# A nanobody against a Brevibacillus lipoyl-binding domain

The target is a lipoyl-binding domain-containing protein from Brevibacillus, possibly just one domain of it.

Target sequence: MVLKDEIIARLAGTIQQISCQTGEYVQEGETLFVLVSQEGETIPVISRVSGKVGELEVELGEDVIAGMILTVVYME

Starting nanobody (VHH): QVQLQESGGGLVQAGGSLRLSCAASGNVYRITAAGWYRQAPGKERELVAGITRRDRTNYADSVKGRFTISRDNAKNTVYLQMNSLKPEDTAVYYCAVIAKGSPYTDETHFYWGQGTQVTVSS

Folding the sequences together gives this model.
């Protein structure tokens, strides 16, 4: 059984920072991305679980839409 | 500039099917991500389906198993196949697209379609 948590952009914006990479183990509460909203608000995107980061769906400076998957964190 | 042309909406009986298309034209090298959203009267716009750079898809719980998002990168077109339609699916459906204008830049831009009405009668 593969447990996973999809890391989703909650609103439209731009990827200002990526603080994780594919294959990396991350802890619950760790910041994985930082978005800047269309209104200029800086919003951290955190992992709600501990696990291994899957493939990244975005690159630095790219736009995102609300509800877009940024990556997946796989739990054991 | 990029223009999105949505098509495929209309009136359909419950249990029927529709396929929505969203064709991007203009200064578009590649669509990197896309989604379909819908908004019913008096409700907030909601994500229906999304597709990422690596073709990872996600769906609203209310449409899982009935709707399929896909894309054709050669045509810069995003699709939503809607099967087993219910009256509750009645809404204006909007395409959202993130696209690159050139193979030589990482810069993307975000575009909304104008919306297409889907009406499902009982």

Residues are numbered sequentially along each chain, not by an antibody scheme. The structures are computed rather than measured, and every outcome, whether a gain, a loss or no change in binding, is likewise a computational prediction.

The starting design lays CDR2 along an acidic stretch of the target. Binder T52, R54 and R56 meet target E57, while binder R53 forms salt bridges with target E59 and E62. In CDR1, A33 rests on target M68. Framework residues Y37 and L47 cover the target loop from I65 to G67, and CDR3 lies over target E62 to I65.

Each design makes one substitution in the parent, meaning the best design up to that point, and is compared with it.

## CDR2 and CDR1 over the acidic stretch

The first design is T52->K. In the starting model, this CDR2 threonine lies against target E57 and hydrogen-bonds to it. The substitution is favored by the calculation, and the design becomes the parent. The lysine reaches target V58, E62 and M68, and the whole pose shifts: binder A33 leaves target M68 and joins binder T32 on target D63, while binder R53 loses its salt bridge to target E62. A long, positive side chain plausibly suits this mix of greasy and acidic groups, though the new pose may account for some of the gain.

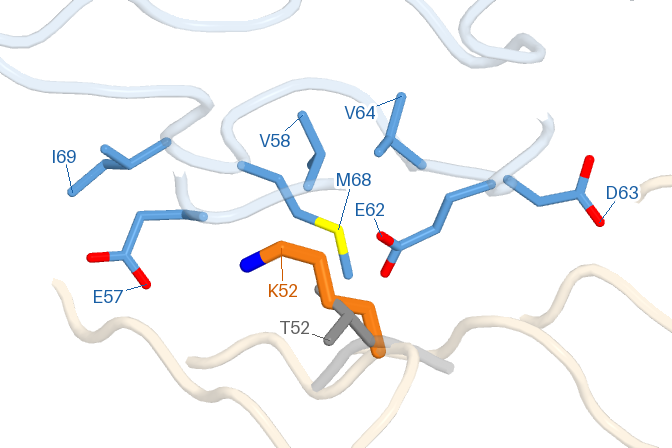
T52->K near target E57, V58, E62 and M68, with the old binder laid onto the new pose, the old side chain gray, the new one orange and target residues blue. Only one of the repeated predictions is pictured each time, with dashes for its possible hydrogen bonds; the text follows the consensus of the predictions, so the two can differ.

K52->R exchanges that lysine, which lies across target V58, E62 and M68, for the other strongly basic residue. This is predicted to be harmful, and lysine stays. The arginine forms salt bridges with target E57 and E62, but binder R53, R54 and N58 each lose contact with part of the target. What the bulkier group gains may be paid for by its neighbors.

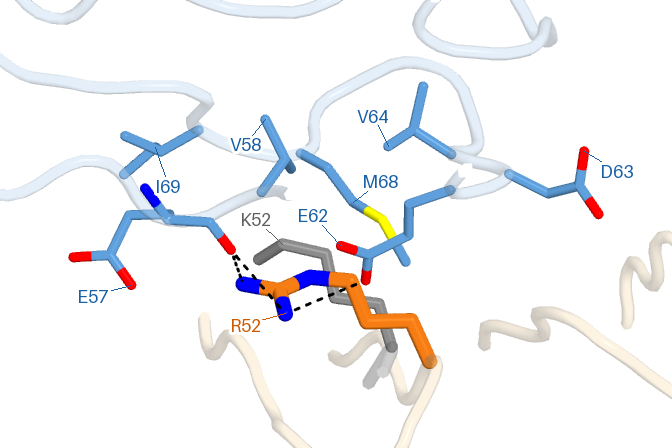
K52->R beside target E57, V58, E62 and M68.

In CDR1, A33->I enlarges the alanine that now touches target D63. The calculation strongly disfavors it. No reliable bound arrangement emerges, so there are no contacts to interpret, but a branched side chain may simply not fit this close to the target.

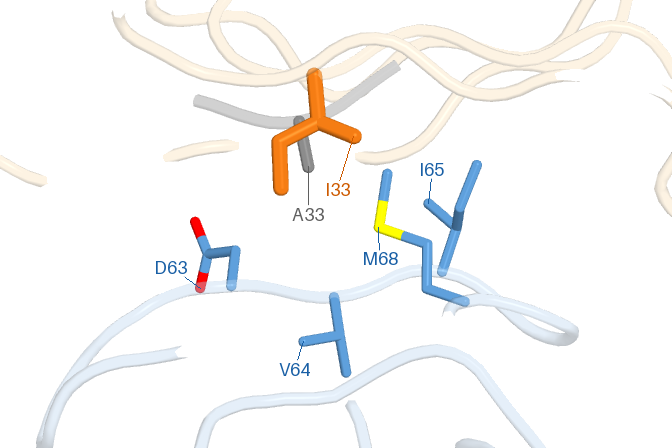
A33->I with target D63, V64, I65 and M68.

R53->K alters the CDR2 arginine that pairs with target E59, hydrogen-bonds to the backbone of target G61 and lies against target E62. The exchange is predicted to be harmless but no improvement, so the parent stands. Lysine keeps the E59 salt bridge and the E62 contacts, giving up the bond to G61. Either basic residue appears to serve here.

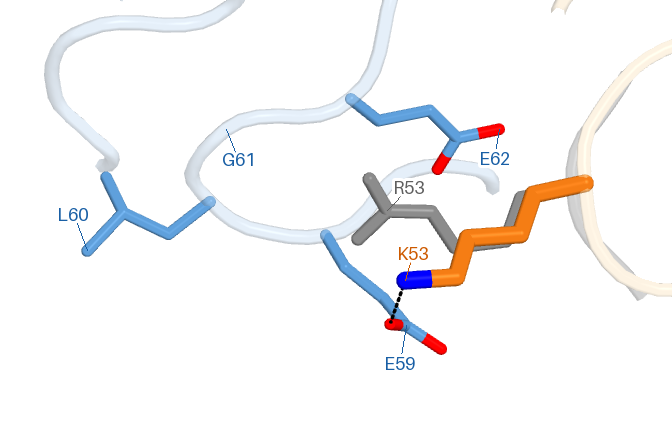
R53->K alongside target E59, L60, G61 and E62.

## The CDR3 edge and the CDR2 arginines

Binder F110, in CDR3, rests on target A12, Q38 and I65, and its backbone hydrogen-bonds to Q38. F110->D is predicted to be very harmful. The aspartate only grazes target Q38. It probably fails both by uncovering a largely nonpolar patch and by bringing negative charge to an acidic target.

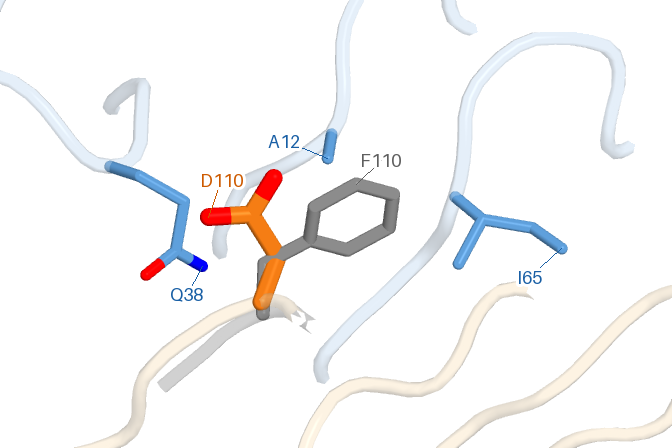
F110->D facing target A12, Q38 and I65.

R56->Y puts an aromatic ring in place of a CDR2 arginine that leans on target E57. The calculation disfavors this design. The tyrosine still touches E57 and adds a hydrogen bond to target E55, while binder K52 moves from target E62 to pair with E57. These new contacts apparently do not make up for removing a positive charge among glutamates.

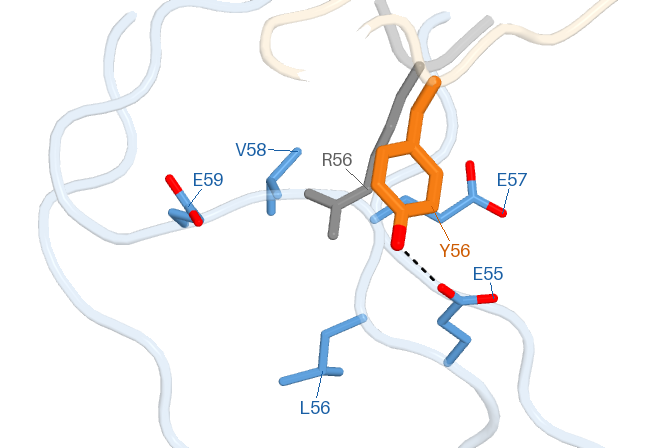
R56->Y beside target residues E55 through E59.

Nearby, binder R54 forms a salt bridge with target E59, and R54->Q makes this position neutral. A harmful effect is predicted, so arginine remains. The glutamine finds no lasting contact with the target, which suggests that polarity cannot stand in for the charge and reach of arginine.

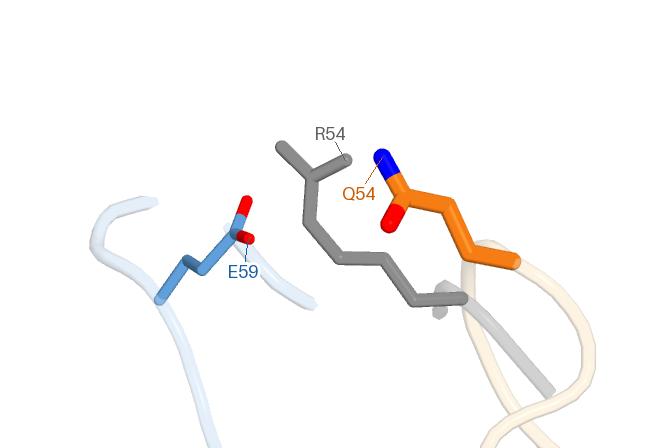
R54->Q near target E59.

## CDR2 between target E57 and I69

K52->Y tries a ring where the binder's lysine meets target V58, E62 and M68. It is heavily disfavored by the calculation, and the complex cannot be modelled with confidence. A rigid, uncharged side chain may be a poor match for a site that takes a flexible, positive one.

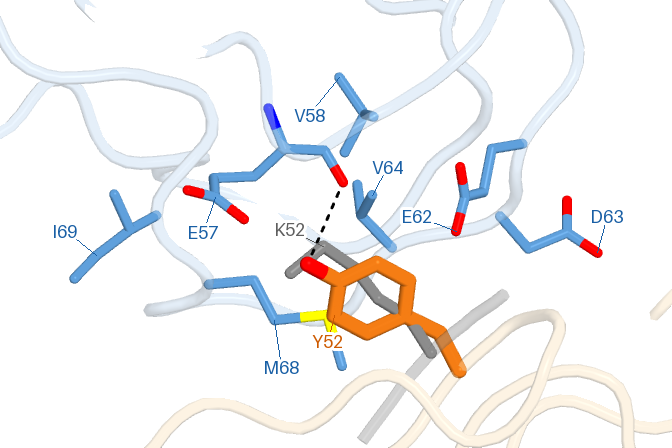
K52->Y with target E57, V58, E62 and M68.

N58->Q lengthens by one methylene the binder asparagine that touches target I69. The substitution is predicted to be helpful and is carried forward with K52 in the new parent. The glutamine hydrogen-bonds to the backbone of target G67 and I69 and lies against target M68. The extra length seems to put its amide within reach of the loop's main chain.

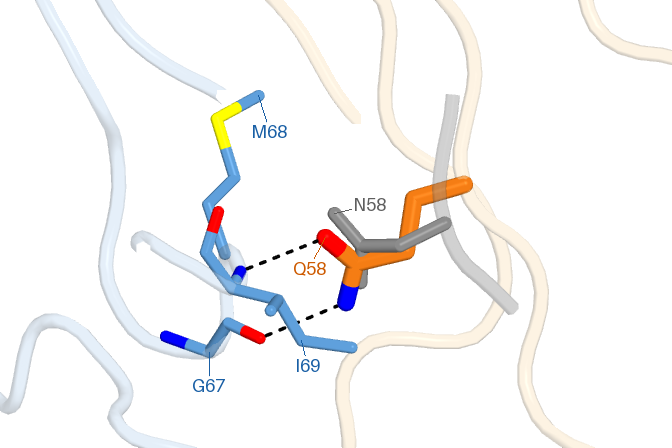
N58->Q at target G67, M68 and I69.

R56->Y is tried again on this parent, where the arginine both touches target E57 and forms a salt bridge with it. Here the predicted harm is large. The tyrosine has no stable partner on the target, binder K52 loses target V58, and binder R53 loses its backbone bond to target E62. The heavier penalty may reflect that there is now a salt bridge to lose.

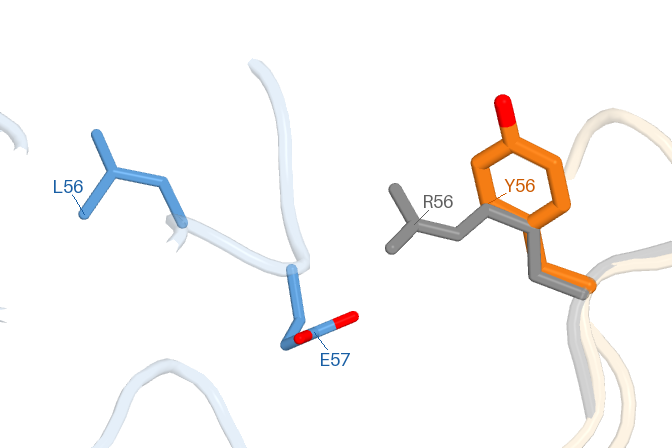
R56->Y next to target L56 and E57.

## CDR3 and CDR1 near target Q38 and D63

F110->L swaps the ring lying on target A12, Q38 and I65 for a smaller aliphatic group. The calculation favors it, and L110 joins K52 and Q58 in the parent. Leucine keeps the contacts with target A12 and Q38, including the backbone hydrogen bond, but no longer reaches I65. The contacts alone do not explain the gain. Taken with the aspartate result, it suggests that this position needs nonpolar character but not a ring.

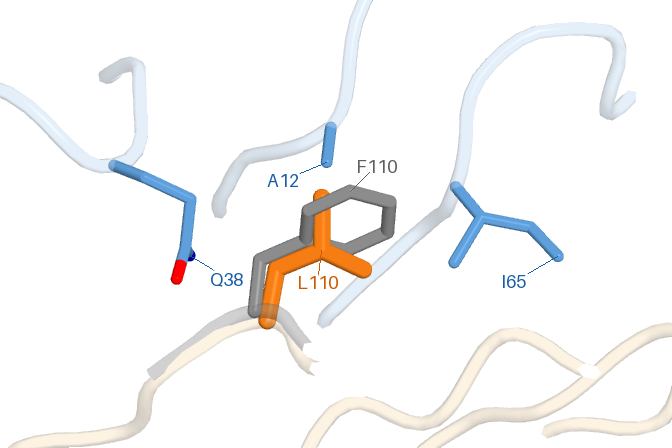
F110->L with target A12, Q38 and I65.

In CDR1, T32 sits against target D63 and hydrogen-bonds to it. T32->Y proves strongly disfavored in the calculation. The tyrosine touches D63 without the hydrogen bond, binder A33 loses that aspartate, and binder K52 loses a bond to the backbone of target E57. The ring likely holds CDR1 away from a surface that threonine can approach closely.

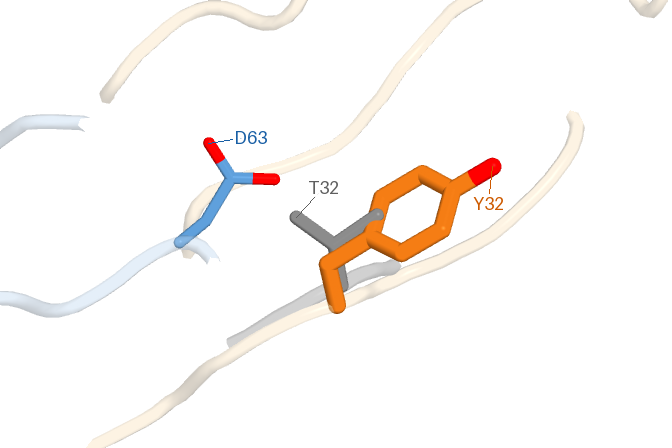
T32->Y at target D63.

## The basic face and the surroundings of target D63

R56->Q replaces the binder arginine that engages target E57 through a salt bridge, a bond to its backbone and close contact. The design is predicted to be very harmful to binding. Glutamine makes only glancing contact with target E57 and E62, and binder R53 loses its polar bonds to target E59, G61 and E62. Since tyrosine is also disfavored, the charge at position 56 may help hold the whole loop in place.

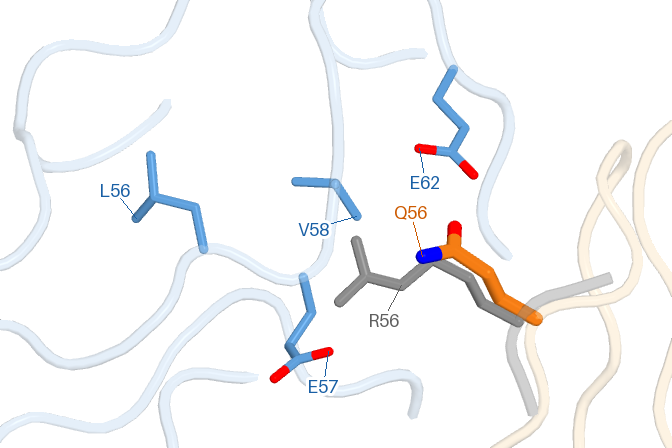
R56->Q among target L56, E57, V58 and E62.

A33->K brings a positive side chain to the CDR1 position where alanine touches target D63. The calculation comes down firmly against it. The lysine does form a salt bridge with target E62 and reaches target D63 and M68, but binder T32 loses D63 and binder K52 loses its bond to the target E57 backbone. As with isoleucine, size is the likely problem, and a complementary charge does not rescue it.

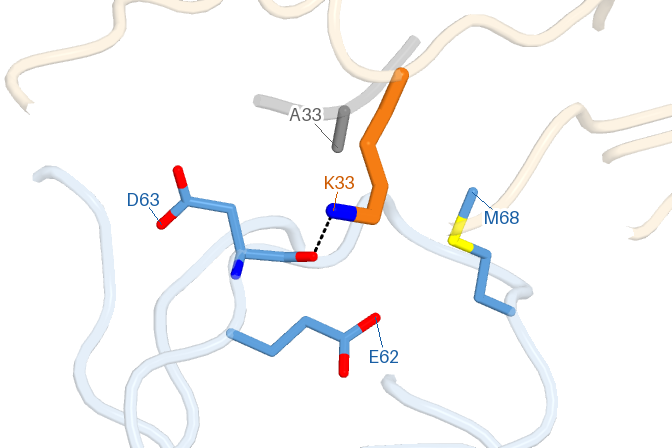
A33->K with target E62, D63 and M68.

K52->R returns on the parent carrying Q58 and L110, whose lysine bonds to the backbone of target E57 and lies across target V58, E62 and M68. This time the prediction is neutral, and lysine is retained. Arginine keeps the backbone bond and the V58 and M68 contacts, and pairs with target E57 and E62. Its neighbors keep their contacts, which may be why the earlier penalty disappears. In neither setting do the added salt bridges bring a predicted gain.

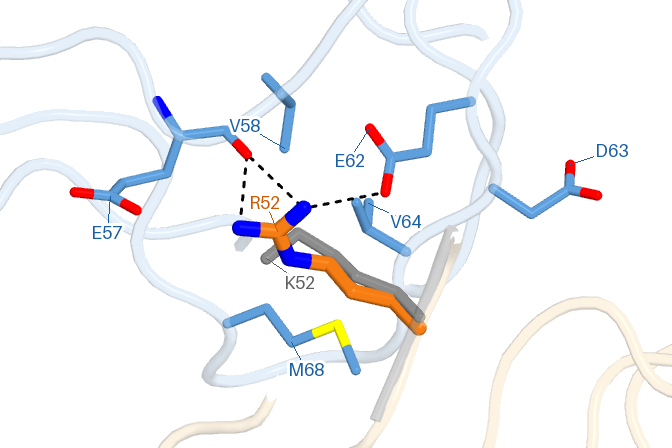
K52->R amid target E57, V58, E62 and M68.

R54->T places a short polar residue where the binder's arginine pairs with target E59. It is disfavored by the calculation. Threonine just brushes target E62, and binder R53 loses its hold on target G61 and E62. Together with the glutamine result, this points to the salt bridge at position 54 being worth keeping.

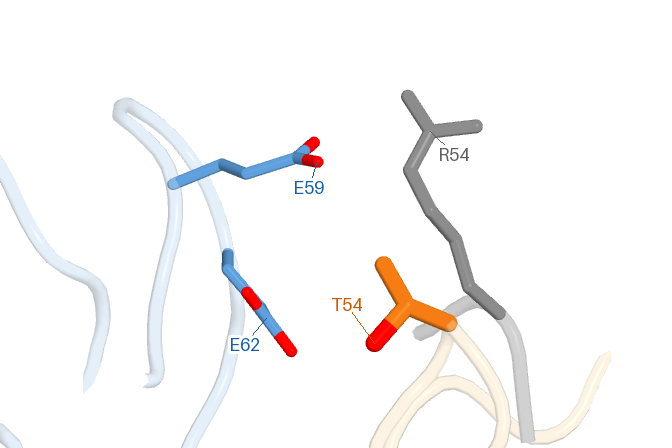
R54->T near target E59 and E62.

In CDR3, T108->F replaces a threonine hydrogen-bonded to target D63. The calculation treats this as harmless, with no advantage over the parent, which is kept. The ring spreads over target A12, G13, Q38 and D63, while binder A33 loses D63 and binder L110 loses its packing against Q38. The new surface appears to roughly balance what is given up.

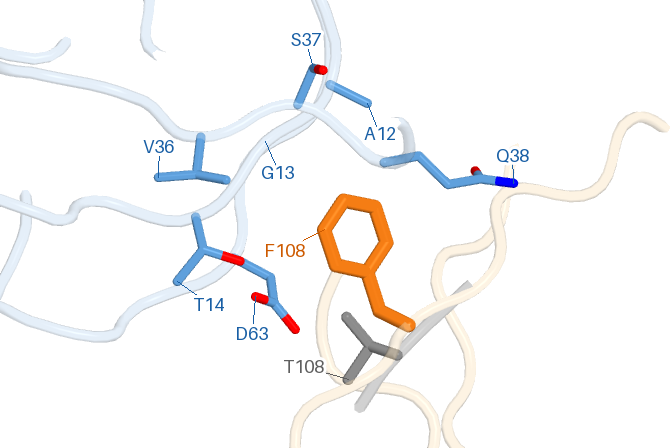
T108->F with target A12, G13, Q38 and D63.

## What the target wants

The best design carries T52->K/N58->Q/F110->L. It is strongly favored over the start by the calculation, and its interface is modelled with confidence.

Final nanobody: QVQLQESGGGLVQAGGSLRLSCAASGNVYRITAAGWYRQAPGKERELVAGIKRRDRTQYADSVKGRFTISRDNAKNTVYLQMNSLKPEDTAVYYCAVIAKGSPYTDETHLYWGQGTQVTVSS

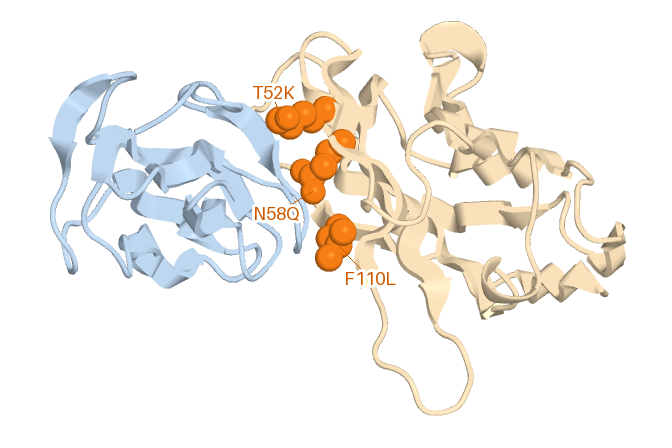
The whole final complex, with the target pale blue, the binder pale orange and the side chains that differ from the start as orange spheres.

The predictions favor a positively charged CDR2 facing target E57, E59 and E62. Binder R54 and R56 are best kept, since every neutral replacement tried is disfavored, most heavily at 56. Position 53 accepts lysine or arginine. Position 52 prefers lysine, which also covers target V58 and M68; arginine at best ties, and tyrosine should be avoided.

At target D63, the predictions favor small CDR1 residues, T32 and A33. The larger replacements tried are all strongly disfavored, even one that adds a salt bridge. Position 108 is more forgiving, taking threonine or phenylalanine.

The target loop from I65 to I69 offers nonpolar surface and backbone hydrogen bonds. Binder Q58 is favored over asparagine there, and binder Y37, L47 and I98 also touch the loop, though they are untested. Over target A12 and Q38, the predictions favor leucine at position 110 ahead of phenylalanine, and weigh heavily against aspartate.